Recognition of a bacterial helix-turn-helix regulator by a minibinder

The target was a bacterial helix-turn-helix transcriptional regulator: MSMKDLARDPRQVGNLVRRARKKQGLSQSQLGDKAGLRQETISLIETGHPAAKLQTILGILAALDLELRIVPRSKGQAADIEEIF

The starting binder had 94 residues: SEEEEARKPPEEREFLHGTLEEFDDRMNELLDAVEAQYSLSAAQSSAILEVVAEGTLKLASQLRRAKSKREMKIALARSIPSVVRQVKAILAAN

Predicted structure:
Amino acid sequence: MSMKDLARDPRQVGNLVRRARKKQGLSQSQLGDKAGLRQETISLIETGHPAAKLQTILGILAALDLELRIVPRSKGQAADIEEIF
Amino acid sequence: SEEEEARKPPEEREFLHGTLEEFDDRMNELLDAVEAQYSLSAAQSSAILEVVAEGTLKLASQLRRAKSKREMKIALARSIPSVVRQVKAILAAN
């Protein structure tokens, strides 16, 4: 999994939404229509505005045929010190 | 407002949507450049994102009230330098 696929903060989430929208060939206005949101709301999410509501993000993801999954944080060191034992 | 946007001729509504998306393209380029060039504090990052959000909302309002494509072009041309100046001020405050 590359660093560009991470969703650890609003900016990263926004970048993922933007990439997914573009991959589907949708304008921001078209995504807004699908999600029931104004274009500027799509803009705020895609640039990572920190006050974005979870409900709004989930609605956009659903419009893109995406869902959230909760997984363990993937990044560790090259070797975990505890594994030495 | 959404009502003001809906009352525009279809060609002007499409131009409005394209203009706002162009602004966002420029904002993403700005954010990418700043993040690549600076080690931002959490406070700086939050402040910069607020400036961008305020610029987006202000431009959207101006585009909805604009009476012509020319007024929309002028609003875009003014909005980008305004955001850039504010971002530079945040970067210089350290």

The site on the target combined a basic stretch (R11, R18, R21 and K22), a polar group (S27, Q28, S29, R38, Q39 and E40) and a partly nonpolar surface around S43, L44, T47, H49 and P50. The binder met it mainly with helices 2 and 3. All structures were computer models, and the effects on binding were predicted from them rather than measured. Each design was made from, and compared with, the best one so far, called the reference.

The first design combined E2Y in helix 1 with A53M in helix 3, and predicted affinity fell sharply. E2 had formed a salt bridge with target R38, while A53 had rested against target H49. The mutant could not be placed reliably, so lost charge pairing and crowding by methionine remained only possible explanations.

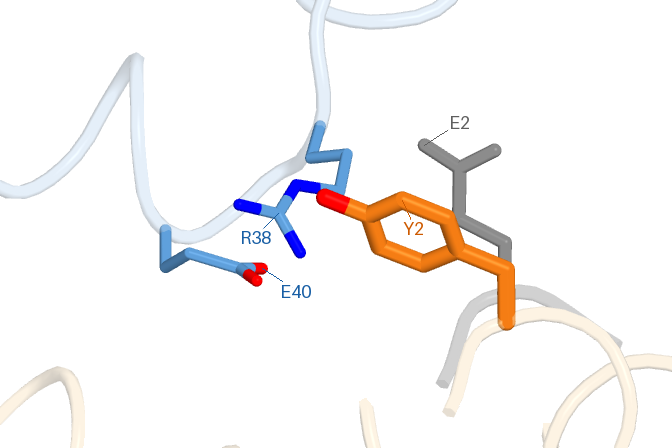
E2Y overlaid on the reference pose near target R38 and E40, with the old side chain gray, the new one orange and target residues blue. The close-ups each come from a single predicted structure, whose polar contacts are dashed; the description keeps to bonds found in a majority of the models.

L20T and N28Q in helix 2, with L57F in helix 3, decreased predicted affinity. The glutamine kept a hydrogen bond to target R11 and added one to the backbone of target E46. However, the shorter T20 no longer reached target E40, F57 and T56 lost target L44, and V52 lost target T47. The thinner packing probably outweighed the extra hydrogen bond.

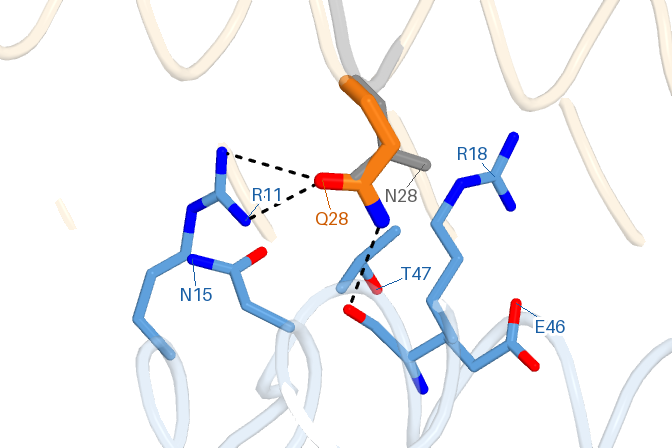
N28Q with target R11, N15, R18, E46 and T47.

With N28K and S45M, the binder was less likely to bind, by the model. K28 still lay against target R18 but lacked the hydrogen bond to target R11. Position 45, in helix 3, made no lasting contact in either form. A positive charge beside two arginines may have been unfavorable, although the lysine was not tested alone.

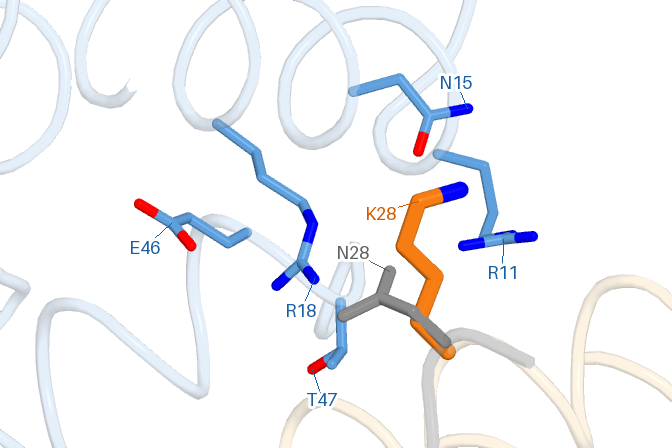
N28K beside target R11, N15 and R18.

Three adjacent mutations in helix 3, E54K, G55A and T56I, increased predicted affinity. T56 had touched target E40 and L44, and isoleucine extended that contact to target S43 and T47, although binder L31 lost its hold on the latter. Replacing a hydroxyl with a larger hydrocarbon group plausibly filled this surface better. Positions 54 and 55 had no persistent target contact, but alanine in place of glycine could have steadied the helix. All three mutations were carried forward in the new reference.

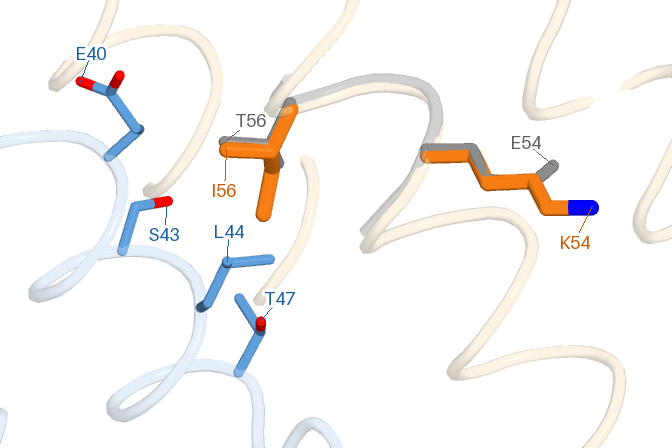
T56I and E54K, shown with target E40, S43, L44 and T47.

D24L and N28D, a turn apart on helix 2, brought a large decrease in predicted affinity. D24 had hydrogen-bonded to target Q28 and S43, and N28 to target R11. Leucine has no side-chain group for such bonds, but the model gave no dependable complex from which to judge either mutation.

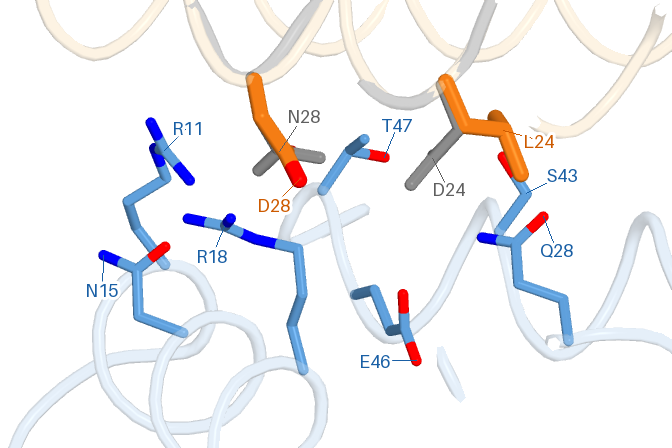
D24L and N28D overlaid on the reference pose near target R11, R18, Q28 and S43.

Pairing N28M with the reversion I56T made binding far less likely in the model. Methionine touched target R18 and T47 but gave up the hydrogen bond to target R11. Threonine retained only target L44 from the patch that isoleucine had covered, and binder D24 stopped nestling against target Q28. Because K54 and A55 were still present, the result was consistent with a role for I56 in the earlier gain, though N28M clouded the comparison.

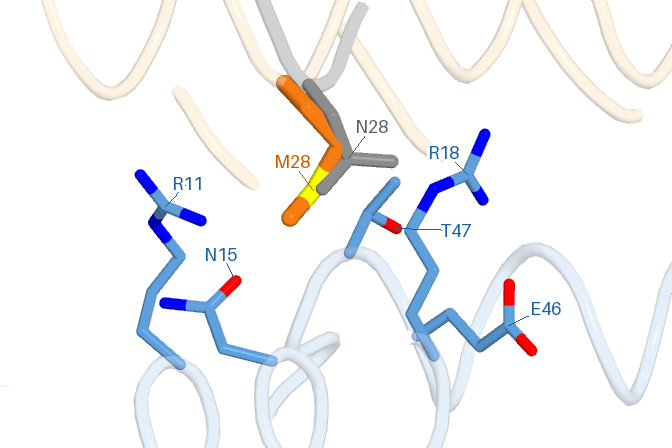
N28M among target R11, R18 and T47.

E2Q and L49V left predicted affinity essentially unchanged. Glutamine lay against target R38 as the glutamate had in the reference, suggesting that the charge was dispensable. In helix 3, position 49 shifted its contact from target P50 to H49, and elsewhere binder L31 regained target T47. Neither mutation was kept.

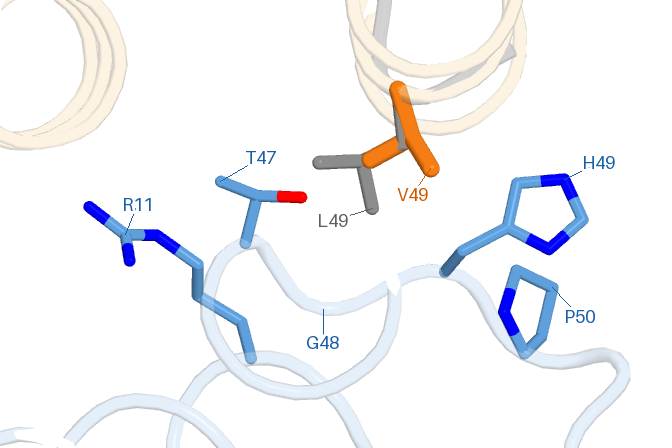
L49V near target T47, G48, H49 and P50.

The design with D24S and D32I, both in helix 2, was more likely to bind, by the model. Serine kept the hydrogen bond to target Q28, lost the one to target S43, and removed a negative charge that had sat close to target E46. I32 only grazed target R11, with which D32 had formed a salt bridge. Binder L31 recovered target T47 as I56 lost it, and N28 no longer hydrogen-bonded to target R11. Relief of charge repulsion may have paid for the lost polar bonds, but the two mutations were never separated. Both passed into the reference.

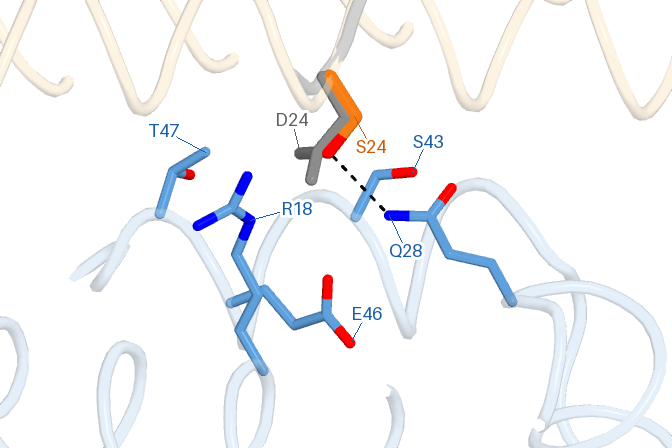
D24S with target Q28, S43 and E46.

Adding N28H and K73E made no appreciable difference to predicted affinity. Histidine stayed against target R18 and gained a hydrogen bond to it, while binder S24 gained one to target S43. Position 73, in helix 4, had no stable contact before or after. The added bonds brought no evident benefit, and the reference stood.

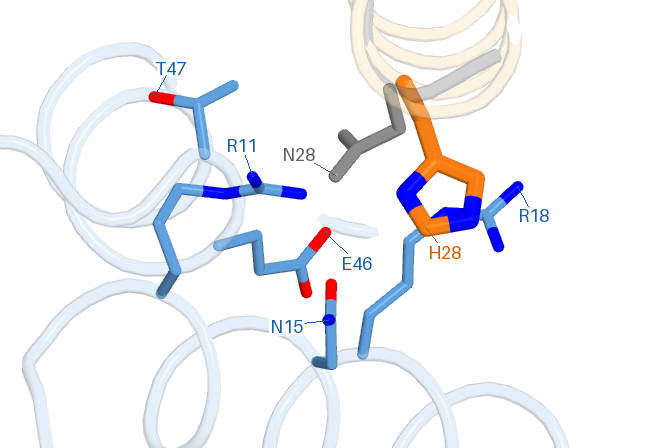
N28H beside target R11, N15 and R18.

L20K together with L31V lowered predicted affinity steeply. Lysine formed a salt bridge with target E40 in place of the leucine's packing there. The shorter V31 kept target R11 but lost target T47. Binder H17 also ceased to lean on target Q39, while L49 picked up target R11. The new ion pair apparently could not make up for the fit of two leucines along helix 2.

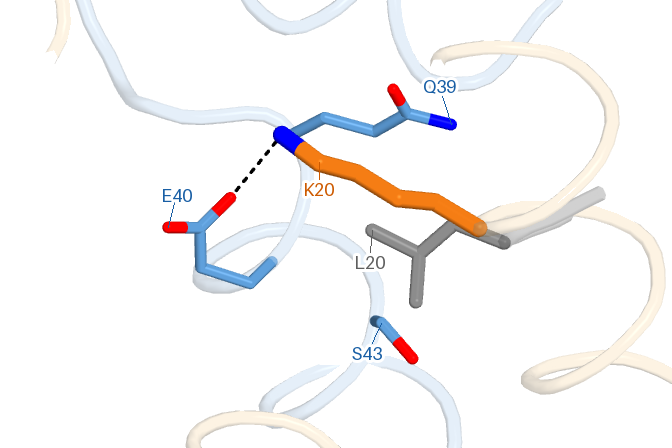
L20K with target Q39, E40 and S43.

A design carrying E21I, L31Y and V52W was far less likely to bind, by the model. E21, in helix 2, had made a salt bridge with target R21, lain against target S27 and Q28, and hydrogen-bonded to the latter's backbone. Binder L31 and V52 had both touched target T47. No trustworthy pose emerged, but isoleucine could supply neither polar bond, and two large rings may have crowded the threonine.

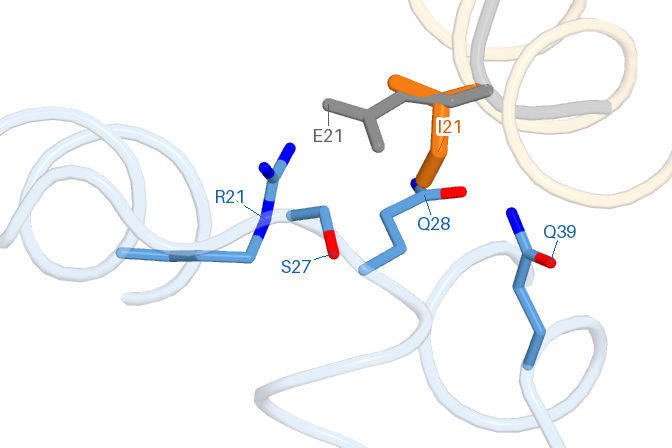
E21I overlaid on the reference pose near target R21, S27, Q28 and Q39.

After S24H and A60H, predicted affinity dropped markedly. Both positions had held small side chains close to the target, S24 bonding to target Q28 and A60, in helix 3, touching target E40. There may have been too little room for imidazole rings, though the modelled arrangement was too uncertain to show it.

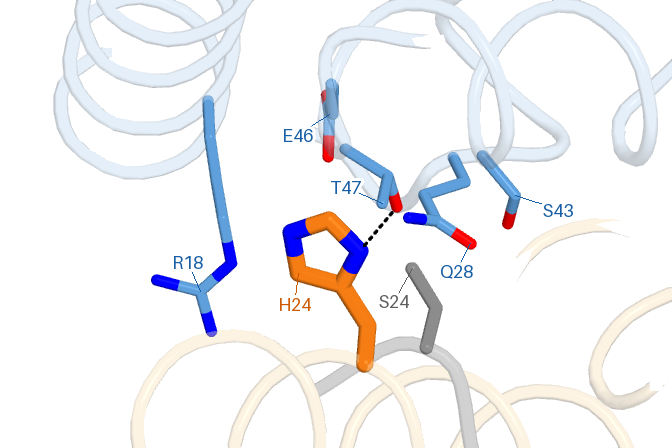
S24H among target R18, Q28, S43 and E46.

E21H, A53S and A60D caused a large loss of predicted affinity, and the new contacts could not be assigned. Histidine removed the carboxylate that had paired with target R21, serine put a hydroxyl where alanine had met target H49, and aspartate placed an acid where alanine had met target E40. Lost attraction and new repulsion were both plausible causes.

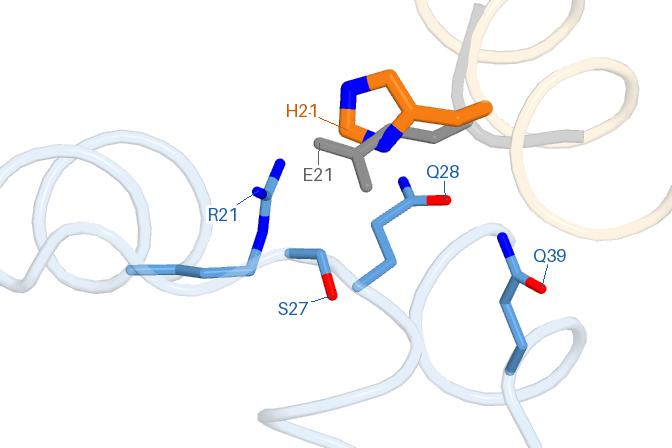
E21H with target R21, S27, Q28 and Q39.

With L31F, E50V and R64N, the model found binding much less likely and settled on no convincing complex. L31 had fitted against target R11 and T47. On helix 3, E50 had hydrogen-bonded to target H49, and R64 had formed a salt bridge with target E40 despite the nearby positive charge of target R38. Any relief from that repulsion was presumably outweighed by the lost polar partners or the bulk of the ring.

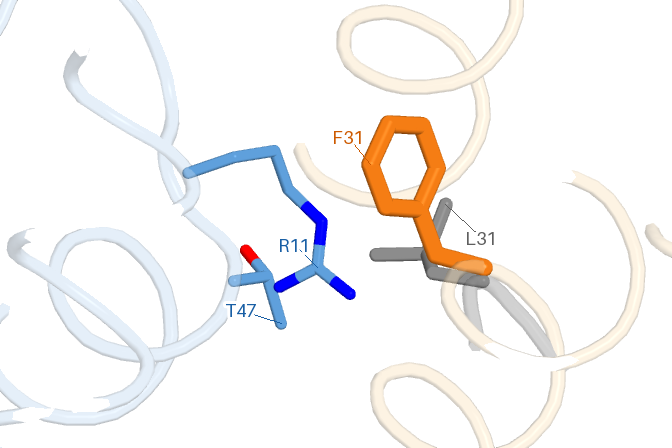
L31F overlaid on the reference pose beside target R11 and T47.

E21N and I56H greatly decreased predicted affinity, leaving the binder's placement in doubt. Asparagine lacked the charge and reach that glutamate had offered target R21. Histidine put a polar ring where isoleucine had covered target E40, S43 and L44. Either change could have been responsible.

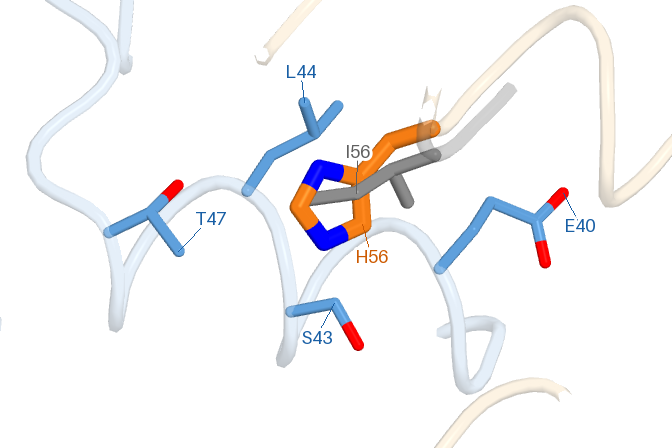
I56H with target E40, S43, L44 and T47.

E21D combined with R64F left the binder far less likely to bind, by the model. Aspartate preserved the charge but, being one methylene shorter, may have been unable to span target R21 and the backbone of target Q28. Phenylalanine could not replace the salt bridge to target E40. Without a reliable pose or a single mutant, the two effects could not be told apart.

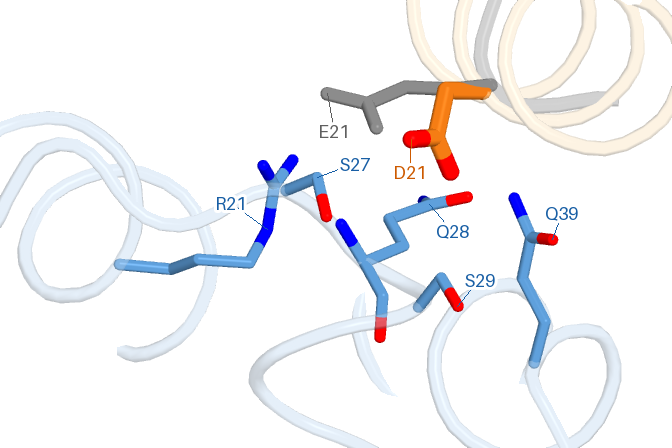
E21D overlaid on the reference pose near target R21, S27, Q28 and S29.

The best design overall carried D24S, D32I, E54K, G55A and T56I. Its interface was modelled with confidence, and its predicted affinity was far above that of the starting binder.

Its sequence was: SEEEEARKPPEEREFLHGTLEEFSDRMNELLIAVEAQYSLSAAQSSAILEVVAKAILKLASQLRRAKSKREMKIALARSIPSVVRQVKAILAAN

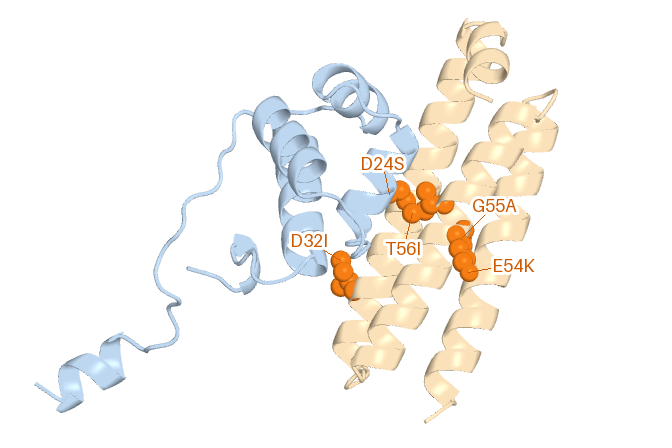
The whole final complex, with the target pale blue, the binder pale orange and the side chains that differ from the start as orange spheres.

For this target, the predictions favored aliphatic side chains of moderate size for packing: I56 and L57 over target E40 and L44, L20 against target Q39 and E40, and L31 and V52 around target T47. They favored small residues at close approaches, with a neutral S24 bonding to target Q28, A53 at target H49 and A60 at target E40. Complementary charges completed the interface, with E21 facing target R21 and R64 facing target E40. Binder D25 paired with target R18 and K22, and E35 with target R11, although neither was varied.

Designs fared poorly in the model when they replaced E21 or R64, shortened the leucines at 20 or 31, made position 56 polar, or put bulky side chains at 24, 31, 52, 53 or 60. Positions 2, 28 and 49 tolerated some substitutions. Every design changed several residues, so these preferences remained inferences, but an added hydrogen bond or salt bridge did not raise predicted affinity in the designs that gave up packing alongside it.